Q: The target is an Lrp/AsnC ligand binding domain-containing protein from an unclassified Halomonas.

Target sequence: MITIFVEVRADKTHAADLEALKARFSGPEIQQCYYVTGEADFMLVLLVPSMRRFQAICDALFHENPNVKWFRTLVALDRVKTSQEALPA

Starting nanobody, numbered sequentially along the chain: QVQLVESGGGLVQAGGSLRLSCAASGRTFELHLMGWFRQAQGKEREFVATIRLMSGTTYYTNSVKGRFTISRDDATNTVYLQMNSLKPEDTAIYYCAAGLRSPPRGLDEASWYDYWGQGTQVTVSS

Predicted structure:
Amino acid sequence: MITIFVEVRADKTHAADLEALKARFSGPEIQQCYYVTGEADFMLVLLVPSMRRFQAICDALFHENPNVKWFRTLVALDRVKTSQEALPA
Amino acid sequence: QVQLVESGGGLVQAGGSLRLSCAASGRTFELHLMGWFRQAQGKEREFVATIRLMSGTTYYTNSVKGRFTISRDDATNTVYLQMNSLKPEDTAIYYCAAGLRSPPRGLDEASWYDYWGQGTQVTVSS
């Protein structure tokens, strides 16, 4: 299994357009999806069995979507820490 | 950060062939596009060809279709431009370019390419 972080930039950012994109980011390989600050609009965390499967997801979710301006990827090389425990005050 | 180094340019007669190479080094895992642009003296830089590194899908400007072939070697992080049936109008400095982002359309726009080589001269004599 490969963890891949995907940044997605939308062309259209009216509320209805963003809700349509959020609705598409719901497949089983998408572990997390955040609406973020910065150059991108969304940050996705994917868990995929192969780069071939990841390519198919990219085609369906991004290349075929008229509201995706671009995406880019960071492939996790090592799982250094993944806990989500609250930090003590 | 990615460094790009071109090679293979030179002087060739019309109808001849050249193969350009571009070796990528550094954090190449993040690259989505690698391609070639060219700039003739006194003209704007123009798109020649690009390849999507994930799928191997290739794209060409119309004036080079059927004559130029872009390809890659994953083992050496190298992209090639095979240029056949060269014409004097192909004379230019050829730049390798690489991009971190994957747009579904408009791959011919230079703004998609974050890293650029120093360029290699191709001169086609008549």

A: Every structure and outcome here is computed, and none is measured.

Q: What does Trp112→Phe do in the nanobody's CDR3?

A: Predicted affinity rises, making this the baseline. Tryptophan rests against target Lys69 and Trp70, while phenylalanine keeps only Trp70. Binder Arg105 gains target Pro66, and binder Glu30 leaves target Leu74, so the smaller ring may let the loops settle differently.

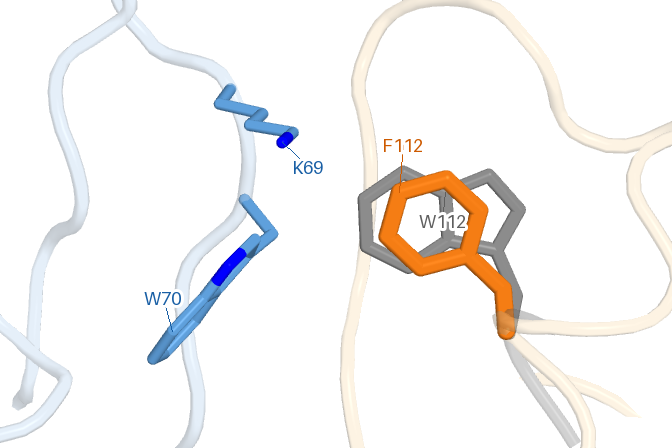
Trp112→Phe beside target Lys69 and Trp70, with the old side chain gray, the new one orange and target residues blue. These views use one predicted model apiece and draw its polar contacts as dashes; a bond that most other predictions lack is treated as absent in the text.

Q: And Phe112→Leu at the same position?

A: It scores below the baseline, so phenylalanine stays. Leucine finds no lasting contact, and binder Pro104 and Arg105 lose target Val68 and Pro66, although the Leu74 contact returns. Reaching target Trp70 seems to take an aromatic ring.

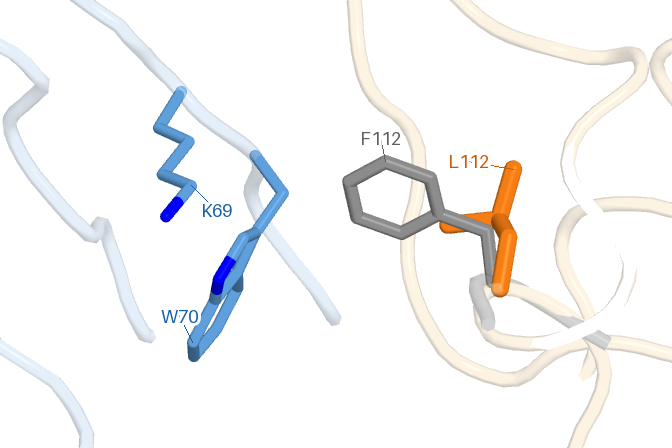
Phe112→Leu near target Lys69 and Trp70.

Q: What about Ser102→Arg, also in CDR3?

A: Predicted affinity falls sharply, and serine is kept. It lies against target Phe71, pairs with its backbone and hydrogen-bonds to target His63. With arginine, the nanobody cannot be placed reliably, perhaps because so long a side chain has no room.

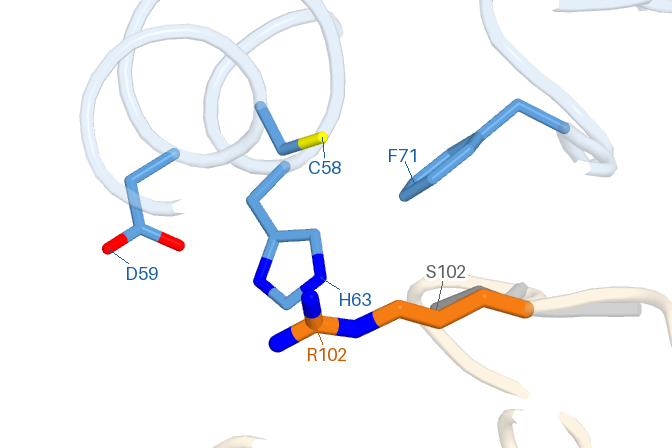
Ser102→Arg with target Cys58, Asp59, His63 and Phe71.

Q: How does Ser55→Asn in CDR2 fare?

A: It scores level with the baseline and is not adopted. Either side chain only grazes target Gln55, so little seems at stake.

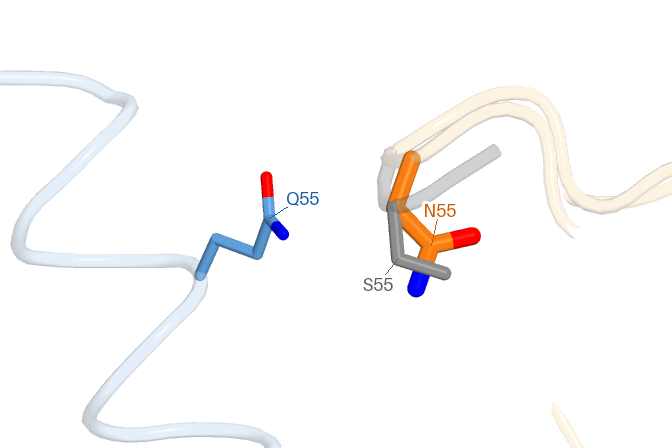
Ser55→Asn beside target Gln55.

Q: What comes of Pro104→Val in CDR3?

A: This is predicted to improve binding and is kept. Valine retains target His63 and Val68, adds Lys69 and forms a backbone hydrogen bond with it. Proline has no backbone NH to donate, so freeing that group plausibly outweighs the losses: hydrogen bonds from binder Arg52 and Ser102 to target His63, and binder Arg105's packing against target Pro66.

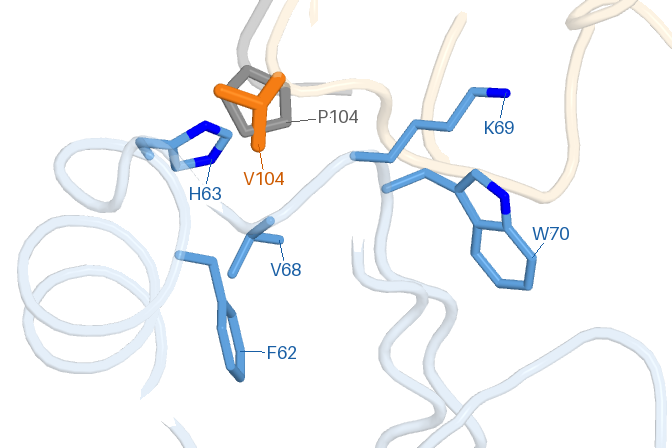
Pro104→Val among target Phe62, His63, Val68, Lys69 and Trp70.

Q: And Met54→Glu + Arg105→Met, across CDR2 and CDR3?

A: The pair scores far below the baseline and is dropped. Met54 had nestled against target Phe54, Gln55, Cys58 and Phe71. Arg105 had formed a salt bridge with target Asp11 and hydrogen bonds to the backbone of Pro66 and Val68. No dependable complex emerges for the variant. Putting charge in a largely nonpolar patch, removing the salt bridge, or both could be responsible.

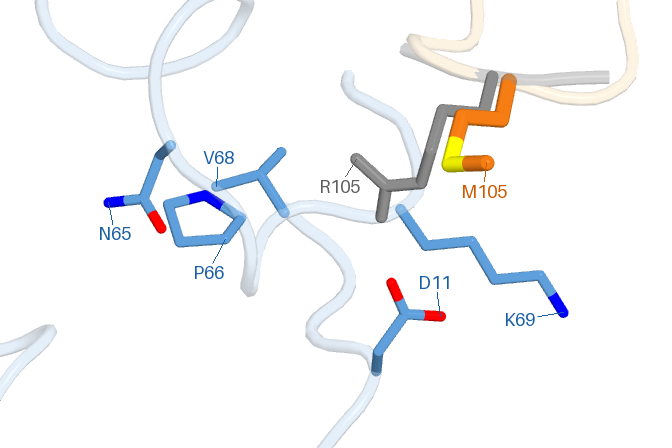
Arg105→Met, overlaid on the earlier design's pose, with target Asp11, Pro66 and Val68.

Q: What about Ser55→Gly + Arg101→Lys, in the same two loops?

A: Predicted affinity holds steady, and the baseline stands. Glycine skims target Gln55 as serine does. Lysine keeps target Trp70 and trades Arg72 for a salt bridge with Glu39, while binder Arg52 leaves target His63. These changes may cancel.

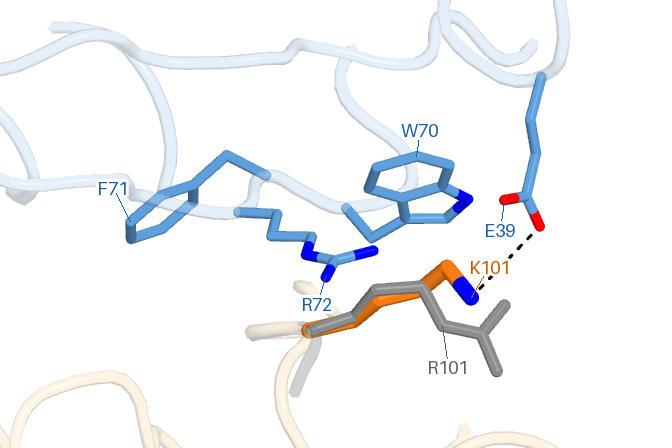
Arg101→Lys with target Glu39, Trp70, Phe71 and Arg72.

Q: How does Val104→Thr compare?

A: It scores about the same, so valine stays. Similarly shaped threonine preserves the backbone pairing with target Lys69 and contact with His63 and Val68. It adds hydrogen bonds to the target backbone, possibly offset as binder Arg105 loses its bond to target Val68 and binder Arg52 leaves target His63.

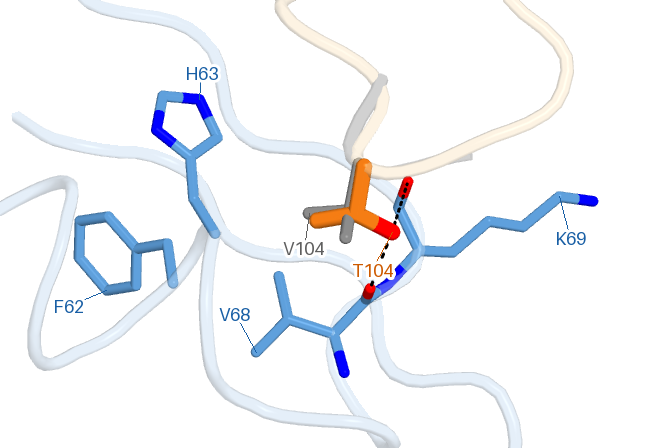
Val104→Thr among target Phe62, His63, Val68 and Lys69.

Q: What happens with Ser102→Asn + Arg105→Glu?

A: Together they are predicted to impair binding, and neither is kept. Asparagine maintains serine's contacts with target Phe71, but glutamate forfeits arginine's salt bridge and hydrogen bonds, merely brushing target Lys69. Negative charge near target Asp11 is a plausible cause, though this round cannot separate the substitutions.

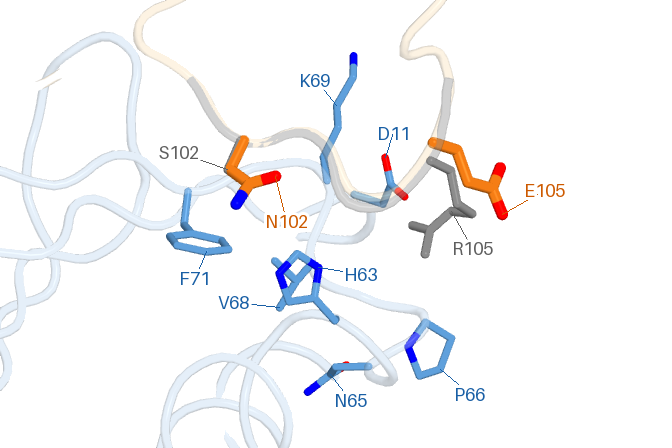
Ser102→Asn + Arg105→Glu with target Asp11, Pro66, Val68, Lys69 and Phe71.

Q: And Arg101→Ile alone?

A: Predicted affinity falls steeply, so arginine remains. Isoleucine still touches target Trp70 and Arg72, but binder His32, Leu100 and Phe112 lose target Phe71, Arg72 and Trp70, respectively. A side chain branching close to the backbone may disturb its neighbours where flexible arginine or lysine fits.

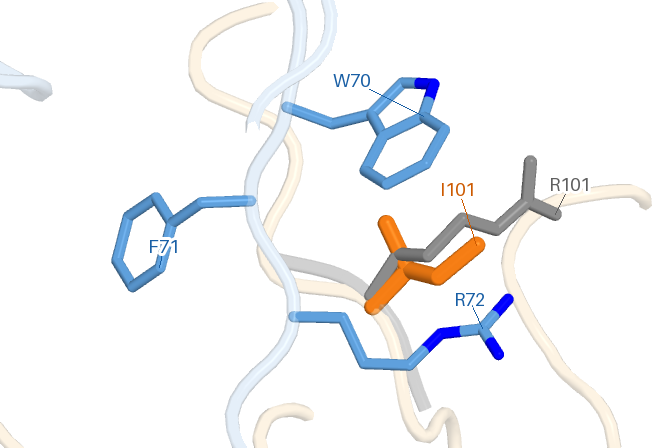
Arg101→Ile beside target Trp70, Phe71 and Arg72.

Q: What does Leu100→Phe + Pro103→Leu do in CDR3?

A: It scores far below the baseline and is discarded. Position 100 still meets target Arg72, and position 103 goes from skimming target Lys69 and Trp70 to leaning on Trp70. However, binder Arg101 loses target Arg72, and binder Phe112 loses target Trp70. Added bulk or the loss of proline's rigidity may displace them.

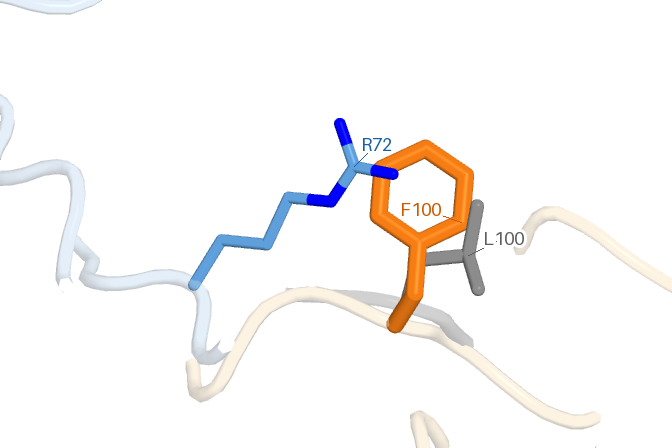
Leu100→Phe beside target Arg72.

Q: What about Val104→Ser + Leu107→Ala in that loop?

A: Predicted binding is essentially unchanged, and the baseline stays. Serine gives up valine's packing but keeps the backbone pairing and adds hydrogen bonds to target Val68 and Lys69, while binder Arg105 loses its bonds to the target backbone. Neither residue at 107 has a lasting contact. At 104, the backbone may matter more than a nonpolar side chain.

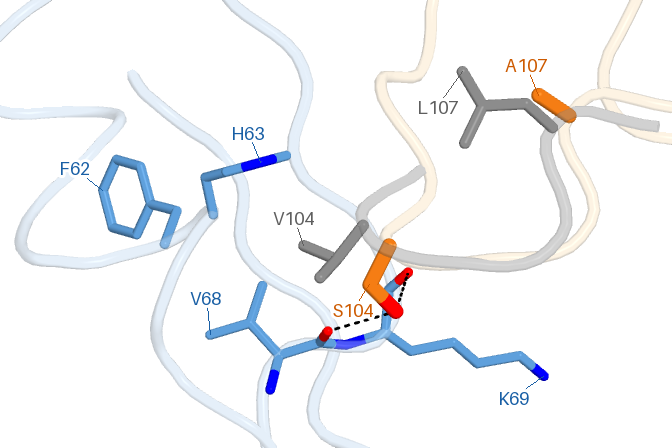
Val104→Ser + Leu107→Ala with target Phe62, His63, Val68 and Lys69.

Q: And Thr57→Lys + Leu100→Thr, in CDR2 and CDR3?

A: The pair scores above the baseline and replaces it. Position 57 has no stable contact either way, and Thr100 touches target Arg72 more lightly than leucine. Binder Arg101 gains a salt bridge with target Glu39, though it also nears the positive target Arg72, and binder His32 leaves target Phe71. The bridge may explain the gain, but neither substitution can be credited alone.

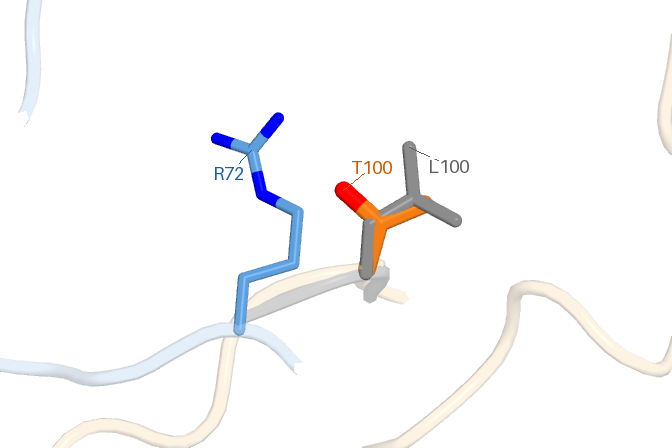
Leu100→Thr beside target Arg72.

Q: How does His32→Gln + Arg101→Thr, in CDR1 and CDR3, turn out?

A: Predicted affinity falls, and both are dropped. Glutamine scarcely reaches target Thr73, where histidine had rested. Threonine keeps target Trp70 but loses Arg72 and the Glu39 salt bridge. That fits a preference for a long, positive side chain at 101, though Gln32 may contribute.

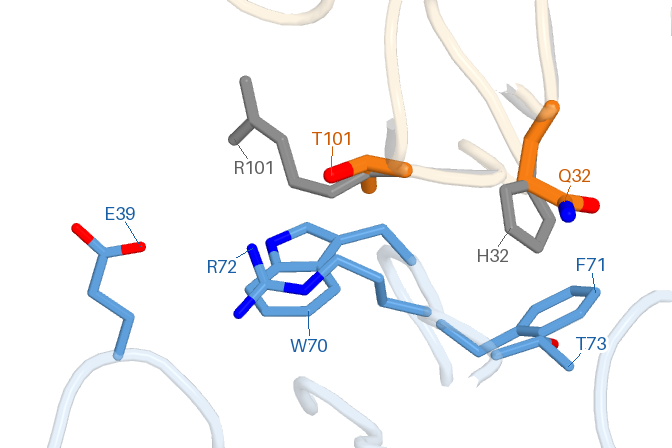
His32→Gln + Arg101→Thr with target Glu39, Trp70, Arg72 and Thr73.

Q: What follows from Arg105→Phe?

A: It is predicted to impair binding severely, so arginine stays. The ring lies against target Lys69 but cannot replace the salt bridge to target Asp11 or the hydrogen bonds to Pro66 and Val68. This single substitution suggests that those polar interactions matter greatly.

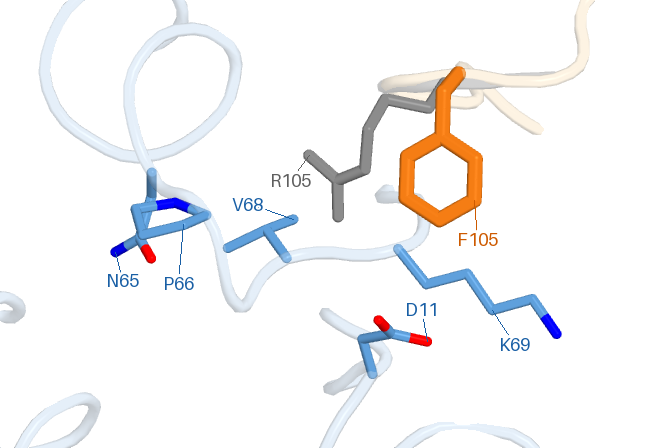
Arg105→Phe with target Asp11, Pro66, Val68 and Lys69.

Q: And Met54→Tyr + Val104→Lys?

A: This scores far below the baseline and is set aside. Tyrosine engages target Gln55 but loses methionine's contacts with Phe54 and Cys58. Lysine keeps the backbone pairing, yet exchanges valine's packing for hydrogen bonds to target Asn65 and Pro66, while binder Arg105 loses its bonds to the target backbone. Either larger residue could be a poor fit.

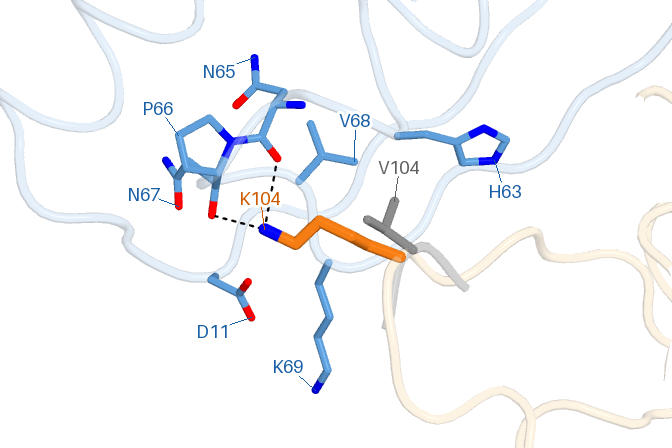
Val104→Lys with target His63, Asn65, Pro66, Val68 and Lys69.

Q: What does Ser55→Asn + Ser102→Thr give?

A: Predicted affinity rises, and both carry forward. Asn55 lightly touches target His63 as well as Gln55, and Thr102 keeps serine's contacts with target Phe71. Binder Val104 and Phe112 gain target Phe71 and Lys69, respectively, and binder Arg105 bonds to the backbone of target Asn65. Since Ser55→Asn alone is neutral in an earlier round, threonine's extra methyl may help seat the loop, although the baseline has changed since then.

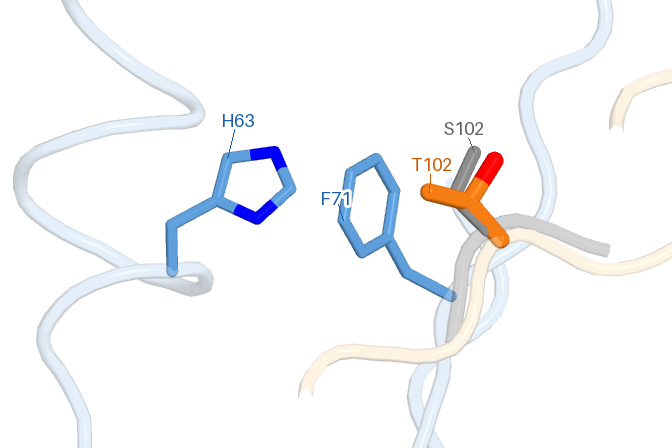
Ser102→Thr beside target His63 and Phe71.

Q: What about His32→Tyr in CDR1?

A: It scores above the baseline and is kept. Histidine's hydrogen bond to the backbone of target Thr73 gives way to tyrosine packing against that residue. Binder Met54 gains target Gln55 and loses Cys58 and Phe71. The larger ring may cover this strand better, but the contacts do not clearly explain the gain.

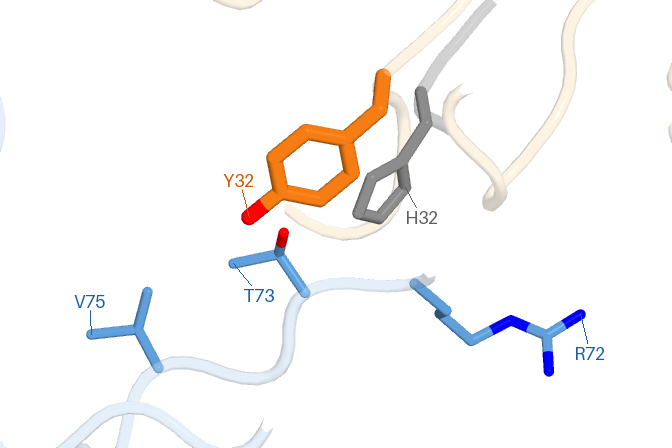
His32→Tyr with target Arg72, Thr73 and Val75.

Q: Which design comes out best overall?

A: The one carrying His32→Tyr + Ser55→Asn + Thr57→Lys + Leu100→Thr + Ser102→Thr + Pro104→Val + Trp112→Phe. It scores far above the start, with a confidently predicted interface.

Final sequence: QVQLVESGGGLVQAGGSLRLSCAASGRTFELYLMGWFRQAQGKEREFVATIRLMNGKTYYTNSVKGRFTISRDDATNTVYLQMNSLKPEDTAIYYCAAGTRTPVRGLDEASFYDYWGQGTQVTVSS

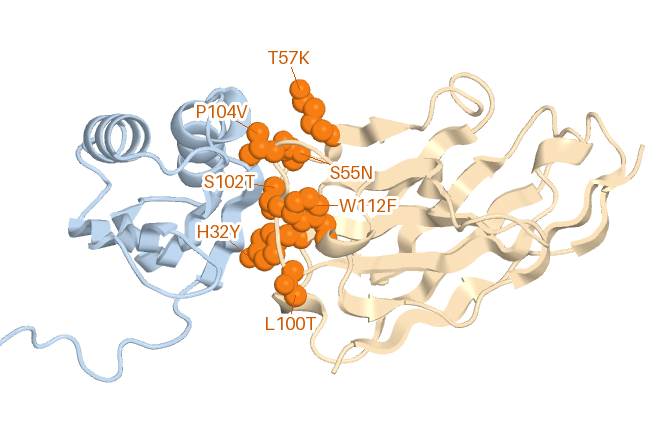
The final complex, with the target pale blue, the binder pale orange and side chains that differ from the start as orange spheres.

Q: What does this target want from a binder?

A: The predictions favor a CDR3 that pairs its backbone with the target strand at Lys69 and Phe71. That suits compact residues at binder positions 102 and 104: threonine or serine at 102, and valine, threonine or serine at 104. Around them, they favor binder Arg105 for target Asp11 and the nearby loop backbone, a long positive residue at 101 for target Glu39 and Trp70, and phenylalanine at 112 against target Trp70. From the other loops, binder Tyr32 covers target Thr73, and binder Met54 meets the patch around target Phe54.

They disfavor arginine at 102, proline at 104, isoleucine at 101, phenylalanine at 105 and leucine at 112. Replacing Met54 with glutamate or tyrosine, putting lysine at 104, or enlarging positions 100 and 103 also looks risky, though that evidence comes only from paired substitutions.